Antibody Fv variants against a BrnT family toxin

The starting design was an antibody Fv modelled against a BrnT family toxin from Hyphomicrobiales, where it sat across the N-terminal strand and the helices that follow. All structures and binding effects described here were predicted by computation, and none was measured.

Target sequence: MEFEWDEAKRAEIYAKRGVDLLEAALIFENDVLEKEDTREHYGENRIIALGMVDGEVYIVVYTKRGGIYRLITAWKGGRRDREKYEKRKP

Starting design: VH: QITLKESGPTLVKPTQTLTLTCSFSGFSLEFGALSIGWIRQPPGKALEWLALISSNDKKEHTTSLKTRLTISKDTSKNQVVLTMTNMDPVDTATYYCARLLKFRAGGLAFFNIWGQGTTVTVSS VL: ELVLTQPPSVSAAPGQKVTISCSGSSSNSGLLYVSWYQQLPGTAPKLLIYDSRYRLSGIPDRFSGSKSGTSATLGITGLQTGDEADYYCGTYSTSLSRWVFGGGTELTVL

Predicted starting complex, target first:
């Protein structure tokens, strides 16, 4: 599993939200809850992943390209996101 | 909760072989960005990196100890094993295992989770 | 061979600022990606800063990192007695296929 990202976007997200795309991408080490991102109409499918890194819940938006995960954006999840993740089937 | 724990003998005689096991939980060493490394620290001295094993079984060793070190993994047991031959009193140190994340081929890497360490004394 | 050089010690009073440098000696490549580790007395190291300037989640913003050329800097503002520790920089050399730590810096808060 390899990742790619836009460095300018990564820096922007970090400055605005205090979230690093690369730290958030660690959710893929374990179970994630995924759904298609229907907010955008593109030739490429965007996926919204909900997962946990060291007790923190993150949401990561990405696409898959030939075995590579292209990270688009991320943010920390709220209380409802944490509850949803904790009720997941392992 | 991601954890790593070192285990093995605390006392080893000179010339013997040291075998240390890193047992980890909360992740699998199948995630492509992951490696496990071993680092030691003699009393009152600096950290010294020893060896690294990646999820795809790539192995790297510090040059000065390459002929004495073997690193291997057992993915089914969530374990990484370090073997160091011909122990000498100068090898007395605290030995840590730690998890390395590497996000770009050959570049962006850092140890994000550390074990608590195990102290190994080499003495007669 | 890549060697990372750090000052052996630094000190400052509580509330003050300190910086700790990490200088590379190799001409093969610069310090592209530096990480910083704190080792409190009697404990294992822990990651503070990665990719030269990114703070790990949960690390206070009074810890900061920067990089210029072959040198990296850890900055600590608002010093607290609990910041007394050894601090290490580290980097991975792709050309040498090796990890390297700096020699460490002992921070004393007086």
């Amino acid at each position: 599993m390899e990742f790619e990202w836009d460095e300018a976007k990564r820096a922007e997200i970090y400055a605005k939200r205090g979230v690093d795309l690369l730290e958030a991408a660690l959710i893929f080490e374990n179970d994630v809850l995924e759904k298609e991102d229907t907010r955008e109409h593109y030739g490429e499918n965007r996926i919204i992943a909900l997962g946990m890194v060291d007790g923190e819940v993150y949401i990561v938006v990405y696409t898959k390209r030939g075995g590579i995960y292209r990270l688009i954006t991320a943010w920390k999840g709220g209380r409802r996101d944490r509850e949803k993740y904790e009720k997941r089937k392992p | 909760q991601i954890t790593l724990k070192e285990s093995g003998p605390t006392l080893v005689k000179p010339t013997q072989t040291l075998t240390l096991t890193c047992s980890f939980s909360g992740f699998s060493l199948e995630f492509g960005a992951l490696s496990i490394g071993w680092i030691r620290q003699p009393p009152g001295k600096a950290l010294e990196w020893l060896a690294l094993i990646s999820s795809n079984d790539k192995k790297e060793h510090t040059t000065s100890l390459k002929t004495r070190l073997t690193i291997s993994k057992d993915t089914s047991k969530n374990q990484v094993v370090l073997t160091m031959t011909n122990m000498d009193p100068v090898d007395t140190a605290t030995y840590y295992c730690a998890r390395l994340l590497k996000f770009r081929a050959g570049g962006l890497a850092f140890f994000n989770i550390w074990g608590q360490g195990t102290t190994v004394t080499v003495s007669s | 061979e890549l060697v990372l050089t750090q000052p052996p010690s630094v000190s400052a009073a509580p509330g003050q600022k300190v910086t700790i440098s990490c200088s590379g000696s190799s001409s093969n490549s610069g310090l592209l990606y530096v990480s910083w580790y704190q080792q409190l007395p009697g404990t294992a190291p822990k990651l503070l800063i990665y990719d030269s300037r990114y703070r790990l989640s949960g690390i206070p913003d009074r810890f900061s990192g920067s990089k210029s050329g072959t040198s990296a800097t850890l900055g600590i503002t608002g010093l607290q007695t609990g910041d007394e520790a050894d601090y290490y920089c580290g980097t991975y050399s792709t050309s040498l296929s090796r990890w390297v730590f700096g020699g460490g810096t002992e921070l004393t808060v007086l």

Binder residues carry H: for the heavy chain or L: for the light chain, and unprefixed residues belong to the target. Numbering is sequential along each chain.

The heavy chain covered a largely hydrophobic patch. H:Phe31 in CDR-H1 lay against target Met1, Phe3, Phe28 and Glu29. In CDR-H3, H:Leu101, H:Phe103 and H:Leu108 together covered Phe3, Trp5, Leu22 and Leu26, while H:Arg99 and H:Arg104 formed salt bridges with Glu29 and Glu7, respectively. The light chain met a more polar surface. Framework L:Tyr50 hydrogen-bonded to Asp20, and in CDR-L2, L:Asp51 paired with Arg10 while L:Tyr54 rested on Arg10, Tyr14 and Asp20.

Mutant 1. H:F27L, H:F103Y and L:R55G were made together. H:Phe27 had grazed target Glu29, H:Phe103 had covered Phe3, Trp5, Leu22 and Leu26, and L:Arg55 had made a backbone hydrogen bond with Tyr14. Predicted binding was reduced relative to the start. H:Leu27 reached Asn30, and H:Tyr103 hydrogen-bonded to the Leu22 backbone but left Leu26. The pose shifted, the Tyr14 bond disappeared, and H:Phe31 came away from Met1, Phe3 and Phe28. The lost hydrophobic packing probably outweighed the new contacts.

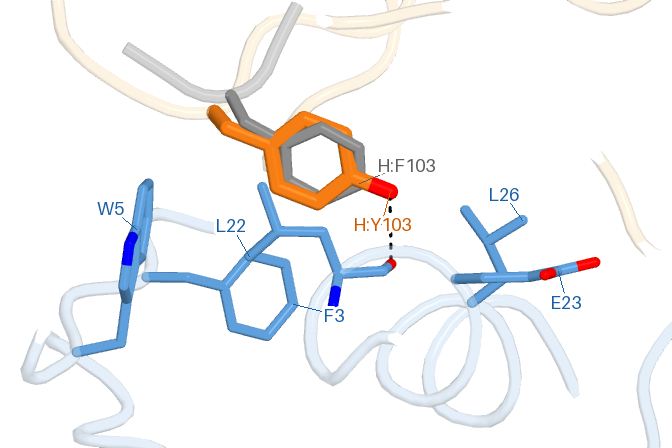
H:F103Y beside target Phe3, Trp5, Leu22 and Leu26, with the old side chain gray, the new one orange and target residues blue. Each close-up shows one of several predicted models, with close polar atoms joined by dashes; the text goes by what most predictions agree on, which may be fewer bonds.

Mutant 2. L:R55V alone replaced the arginine that shared a backbone hydrogen bond with target Tyr14. The mutant ranked lower than the starting design. Valine kept that bond, so the contacts did not explain the decline.

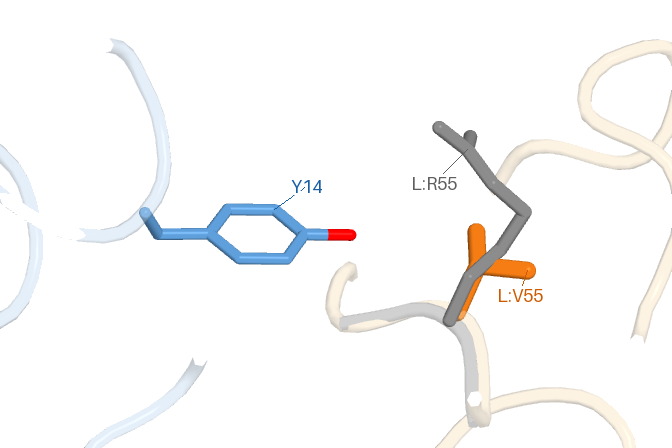
L:R55V next to target Tyr14.

Mutant 3. The swaps were H:R104P, L:R55K and L:S57D. H:Arg104 had leaned on target Trp5 and paired with Glu7, L:Arg55 had bonded to Tyr14, and L:Ser57 had hydrogen-bonded to Glu23 and Tyr58. The set was computed to be strongly unfavorable, and the Fv could not be placed reliably. Proline removed a positive charge and may have distorted CDR-H3, while the new aspartate may have been repelled by Glu23.

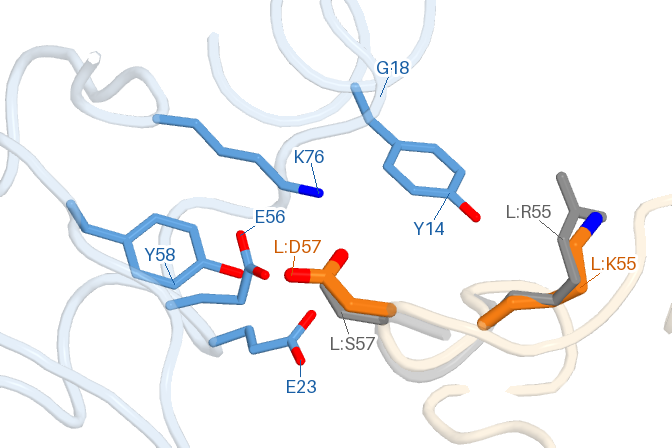
L:S57D and L:R55K laid onto the earlier pose, near target Tyr14, Glu23 and Tyr58.

Mutant 4. H:A33V, H:R99H and L:R53W were combined. H:Ala33 and L:Arg53 had only brushed target Met1 and Tyr14, respectively, whereas H:Arg99 had held the salt bridge to Glu29. This mutant ranked far lower, with no dependable binding geometry. Histidine is shorter than arginine and mostly neutral, so loss of the bridge was a plausible cause, though the bulky tryptophan could also have contributed.

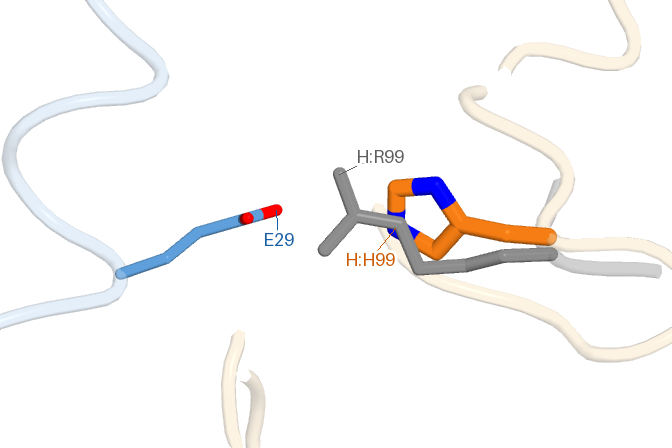
H:R99H beside target Glu29.

Mutant 5. H:F103Y, H:R104P and H:L108F all fell in CDR-H3. Each old residue had touched target Trp5, with H:Phe103 also covering Phe3, Leu22 and Leu26 and H:Arg104 pairing with Glu7. The result was inferior by the score. H:Tyr103 kept only Phe3 and Trp5, and H:Pro104 made no lasting contact. H:Phe108 moved to Leu22 and H:Ala105 met Trp5, which apparently did not make up for the lost packing and salt bridge.

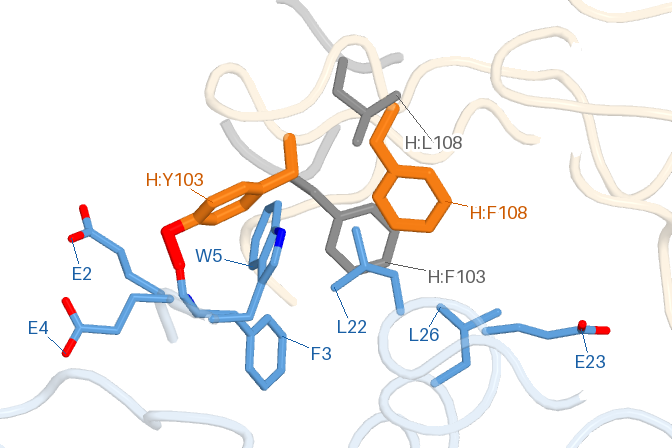
H:F103Y and H:L108F among target Phe3, Trp5, Leu22 and Leu26.

Mutant 6. This mutant carried H:L34N, H:F103V and L:Y50R. H:Leu34 had skimmed target Glu29, H:Phe103 had occupied the hydrophobic patch, and L:Tyr50 had rested on Asp20 and hydrogen-bonded to it. Predicted binding was greatly reduced, and no trustworthy pose emerged. Valine was probably too small to span the patch, and arginine, despite a charge complementary to Asp20, may have been a poor substitute for the tyrosine ring.

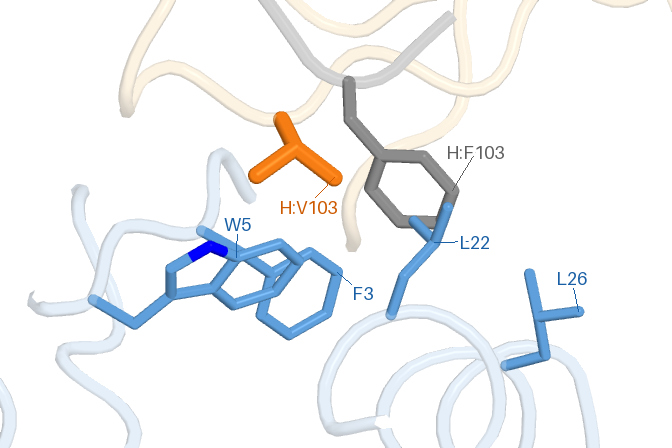
H:F103V with target Phe3, Trp5, Leu22 and Leu26.

Mutant 7. H:A33V alone enlarged a CDR-H1 alanine that had faintly touched target Met1. Predicted binding was improved, and this became the running best. H:Val33 settled against Phe3 and H:Phe31 gained Leu26, although L:Ser57 lost its bond to Tyr58. The added methyl groups likely filled space at the edge of the hydrophobic patch. This also pointed to the other swaps as the trouble in mutant 4.

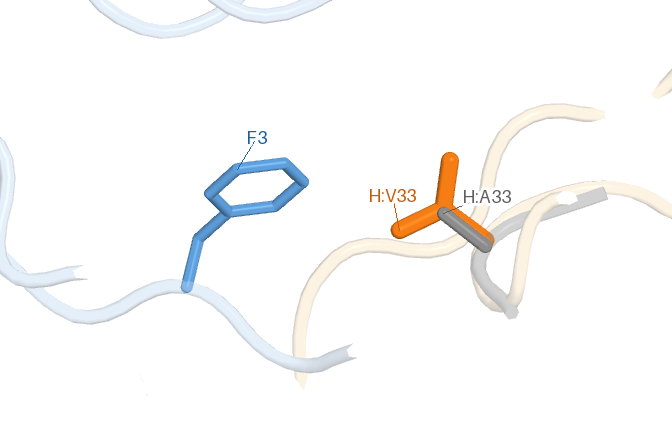
H:A33V beside target Phe3.

Mutant 8. H:L34V, H:G106Q and L:T94P were added to the new running best. H:Leu34 had grazed target Glu29, and the other two positions had made no stable contact. The combination ranked lower. H:Gln106 reached Trp5, while H:Arg104 left Trp5 and paired with Glu2. H:Phe110 and L:Tyr50 both gained Leu22, and contacts at the other swapped sites stayed as they were. These gains offered no clear explanation for the decline.

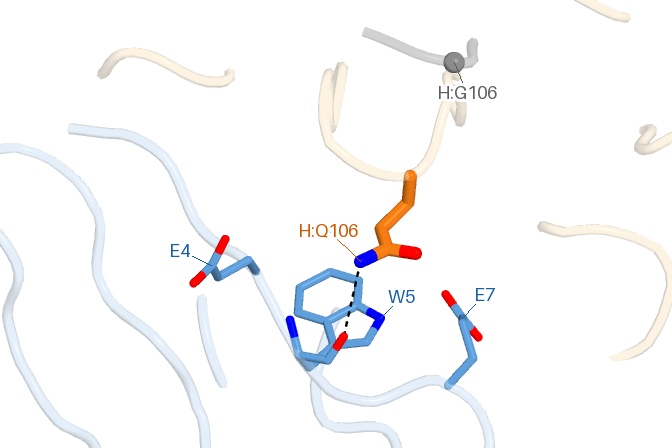
H:G106Q near target Glu4, Trp5 and Glu7, with the old binder laid onto the new pose.

Mutant 9. H:G106Q was made by itself, at a CDR-H3 glycine with no steady partner on the target. It was computed to be unfavorable. The glutamine again lay against Trp5, and H:Leu108 gained Leu22. Glycine permits backbone shapes that other residues resist, so replacing it may have cost more in this loop than the packing returned.

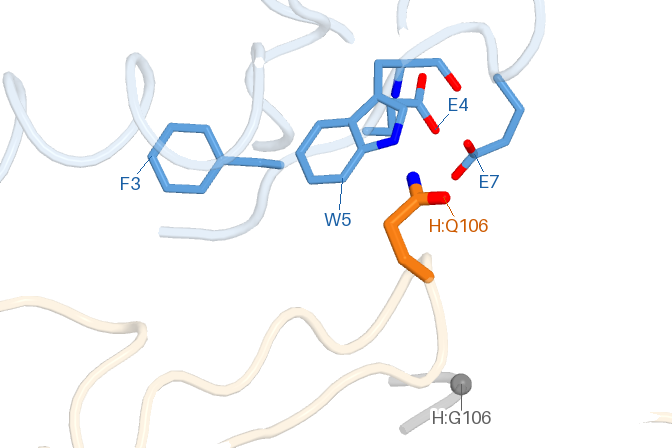
H:G106Q with target Phe3, Glu4, Trp5 and Glu7, the old binder superposed on the new pose.

Mutant 10. The swaps were H:F27H, H:R104W and L:D51E. H:Phe27 had brushed target Glu29, H:Arg104 had lain on Trp5, and L:Asp51 had paired with Arg10 while sitting near the like-charged Glu7. The mutant was far inferior by the score, and its placement was uncertain. The longer glutamate may have fitted badly between Arg10 and Glu7, or tryptophan may have crowded CDR-H3.

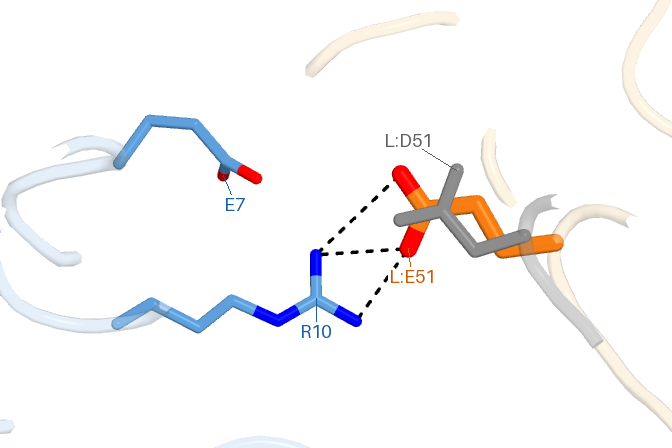
L:D51E with target Glu7 and Arg10.

Mutant 11. H:L108I, H:N112Q and L:G30A came together. H:Leu108 had made only glancing contact with target Trp5, Arg10 and Leu22, and the other two had no consistent contact. The mutant ranked higher, and all three swaps joined H:A33V in the running best. H:Ile108, H:Phe110 and L:Tyr50 now closed around Leu22, while H:Gln112 just reached Leu26 and L:Ala30 stayed off the target. Better burial of Leu22 was a reasonable explanation, but no swap was tested alone.

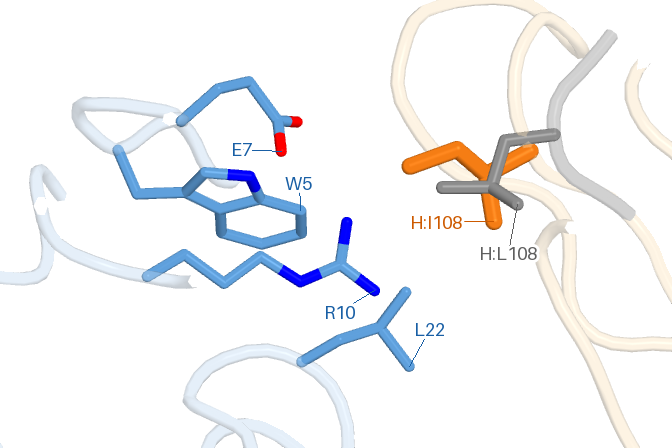
H:L108I among target Trp5, Glu7, Arg10 and Leu22.

Mutant 12. H:G106Q was made on this updated background, where the glycine still lacked a stable contact. Predicted binding was essentially unchanged, and the swap was not kept. Glutamine lay along target Glu4 and Trp5 and hydrogen-bonded to the Trp5 backbone and to Glu7. Those bonds, absent in mutant 9, may have offset the cost of losing glycine. The effect of the swap evidently depended on the surrounding sequence.

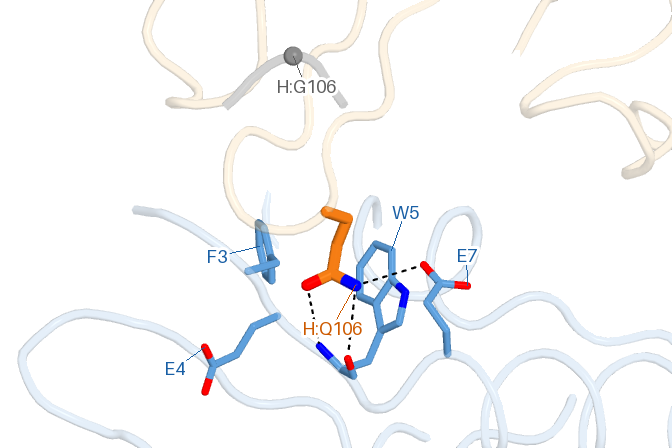
H:G106Q beside target Glu4, Trp5 and Glu7, with the old binder overlaid on the new pose.

Mutant 13. H:A105L, H:G106Q and L:L56A were combined. Neither heavy-chain residue had held a steady contact, and L:Leu56 had skimmed target Glu23. The result was superior by the score and became the running best. H:Leu105 lay across the strand residues Glu2, Glu4 and Ile68, and H:Gln106 repeated its contacts from mutant 12. L:Ala56 had no lasting contact, L:Arg55 lost its backbone bond with Tyr14, and L:Ser57 lost a hydrogen bond to Glu23. Since glutamine alone had been neutral, the leucine's new packing was the likeliest benefit, although L:L56A or cooperation among the swaps could not be excluded.

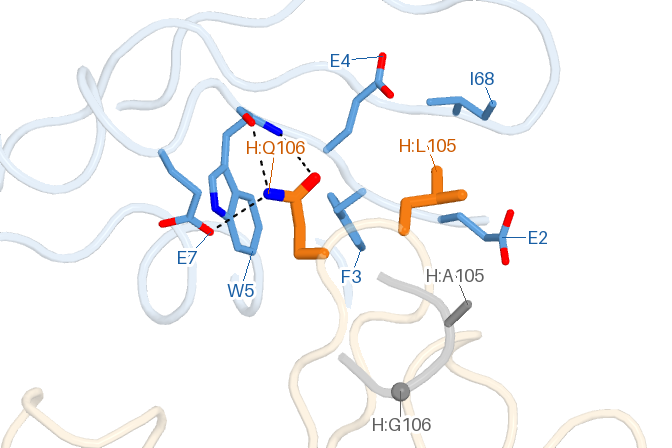
H:A105L and H:G106Q with target Glu2, Glu4, Trp5, Glu7 and Ile68, the old binder laid onto the new pose.

Mutant 14. H:F27H alone replaced the CDR-H1 phenylalanine that had lightly touched target Glu29. Predicted binding was reduced. Histidine pressed against Glu29 and hydrogen-bonded to it, but H:Leu105 lost Glu4, and H:Gln106 lost its bonds to Trp5 and Glu7. The phenylalanine may have supported the arrangement of the heavy-chain loops, so that a local gain came with losses elsewhere.

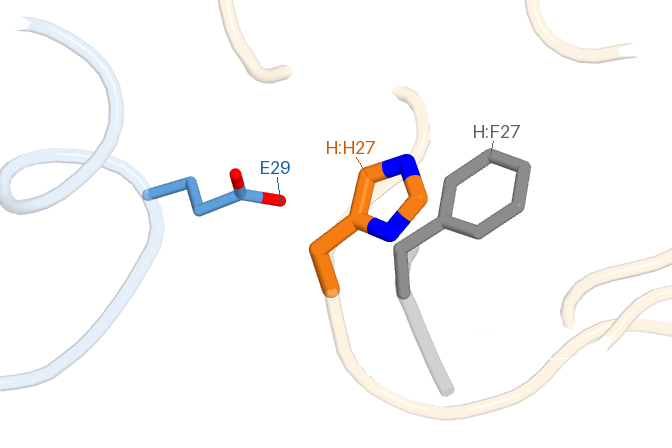
H:F27H next to target Glu29.

Mutant 15. This mutant carried H:F27I, H:F110L and L:D51Y. H:Phe27 had grazed target Glu29, H:Phe110 had rested on Leu22, and L:Asp51 had bridged to Arg10 near Glu7. It ranked far below the running best and gave no reliable pose. Tyrosine would have relieved the repulsion from Glu7 but sacrificed the salt bridge, and removing both phenylalanines may have loosened the heavy-chain packing.

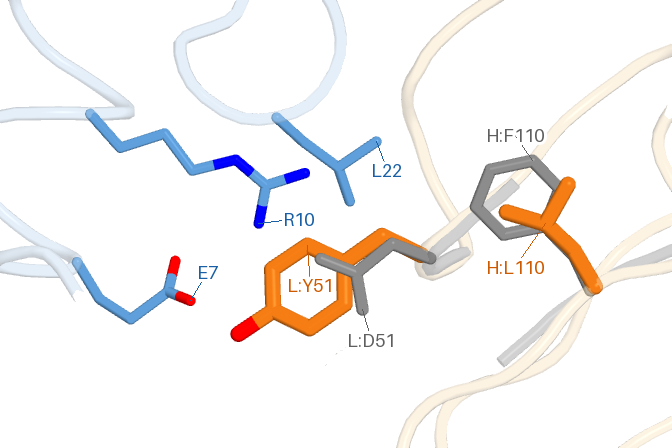
L:D51Y and H:F110L laid onto the earlier pose, with target Glu7, Arg10 and Leu22.

Mutant 16. The swaps were H:K58E, H:I108V and L:R53A. H:Lys58 had no regular contact, H:Ile108 had sat against target Leu22, and L:Arg53 had just reached Ala11. The mutant ranked about level with the running best and was not carried forward. Valine kept the Leu22 contact, while H:Glu58 and L:Ala53 did not engage the target. A smaller beta-branched side chain appeared sufficient beside Leu22.

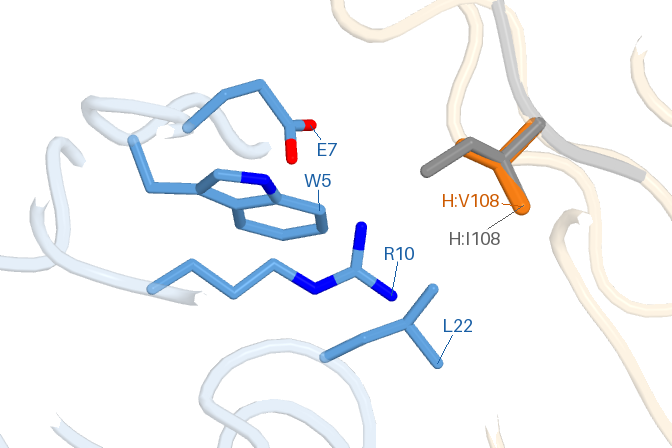
H:I108V among target Trp5, Glu7, Arg10 and Leu22.

Mutant 17. H:R99N, L:Y50L and L:D51S were made together. H:Arg99 had paired with target Glu29, L:Asp51 had paired with Arg10, and L:Tyr50 had bonded to Asp20 while also touching Leu22. The set was computed to be highly unfavorable, leaving the pose undetermined. Neutral replacements could form neither salt bridge, and leucine lacked the tyrosine hydroxyl, so the Fv probably lost polar anchors that had oriented it.

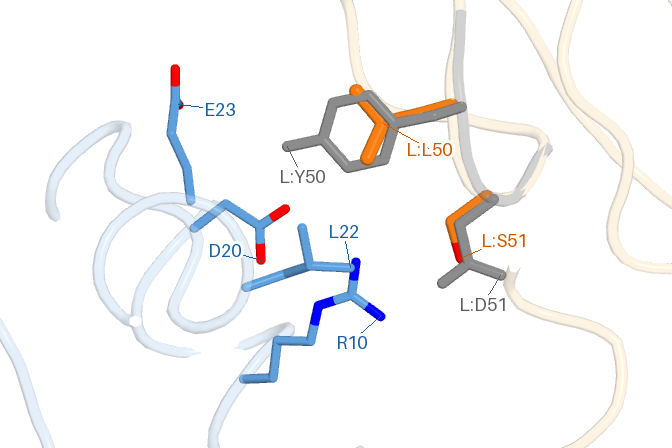
L:Y50L and L:D51S laid onto the earlier pose, near target Arg10, Asp20 and Leu22.

Mutant 18. H:Q106M replaced the glutamine that had lain along target Glu4 and Trp5 and bonded to the Trp5 backbone and Glu7. Predicted binding was about unchanged, and glutamine was retained. Methionine lay against Glu4, Trp5 and Glu7 without those hydrogen bonds. This suggested that they gave little net advantage over packing, perhaps because polar groups must shed water to form them.

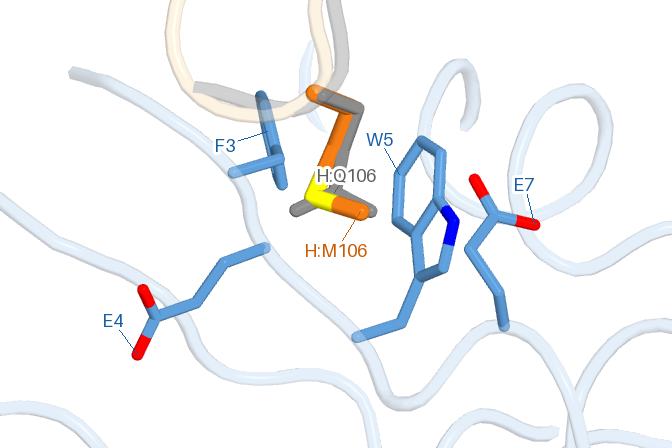
H:Q106M with target Phe3, Glu4, Trp5 and Glu7.

The overall best was mutant 13, which carried H:A33V, H:A105L, H:G106Q, H:L108I, H:N112Q, L:G30A and L:L56A. It ranked far higher than the starting design, and its interface was predicted with confidence.

Final design: VH: QITLKESGPTLVKPTQTLTLTCSFSGFSLEFGVLSIGWIRQPPGKALEWLALISSNDKKEHTTSLKTRLTISKDTSKNQVVLTMTNMDPVDTATYYCARLLKFRLQGIAFFQIWGQGTTVTVSS VL: ELVLTQPPSVSAAPGQKVTISCSGSSSNSALLYVSWYQQLPGTAPKLLIYDSRYRASGIPDRFSGSKSGTSATLGITGLQTGDEADYYCGTYSTSLSRWVFGGGTELTVL

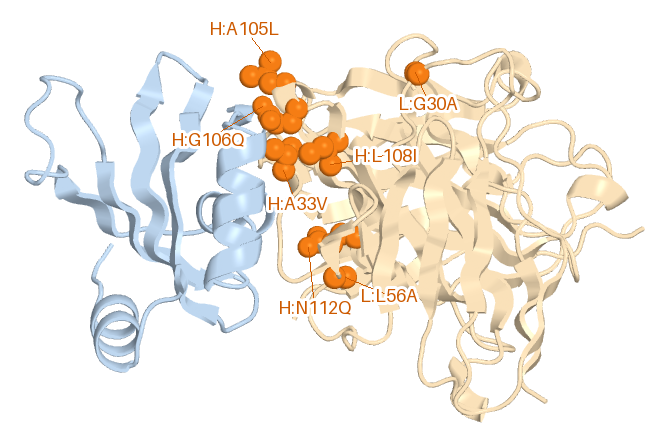
The whole final complex, with the target pale blue, the binder pale orange and side chains that differ from the start as orange spheres.

The predictions favored a binder that covered target Phe3, Trp5, Leu22 and Leu26 with nonpolar side chains. Phenylalanines at H:31, H:103 and H:110 and leucine at H:101 supplied much of that cover. Valine at H:33 extended it over Phe3 and was the only swap computed to be favorable in isolation. The best-ranked combinations also had isoleucine or valine at H:108 against Leu22, and leucine at H:105 reaching Ile68. In the final loop, H:106 accepted glutamine or methionine about equally.

Around that patch, the predictions favored keeping matched polar partners: H:Arg99 for Glu29, L:Asp51 for Arg10, L:Tyr50 for Asp20, and H:Arg104 for a nearby glutamate, which was Glu2 in the final design. L:Tyr54 stayed against Arg10, Tyr14 and Asp20 but was never varied. Every mutant that lost a reliable pose had altered at least one of the four polar partners, though always alongside other swaps. The predictions also argued against replacing H:Phe103, which was likewise changed only in combinations, and against replacing H:Phe27 or L:Arg55 despite their modest contacts. An added hydrogen bond or contact did not by itself ensure better predicted binding, particularly when packing elsewhere was lost.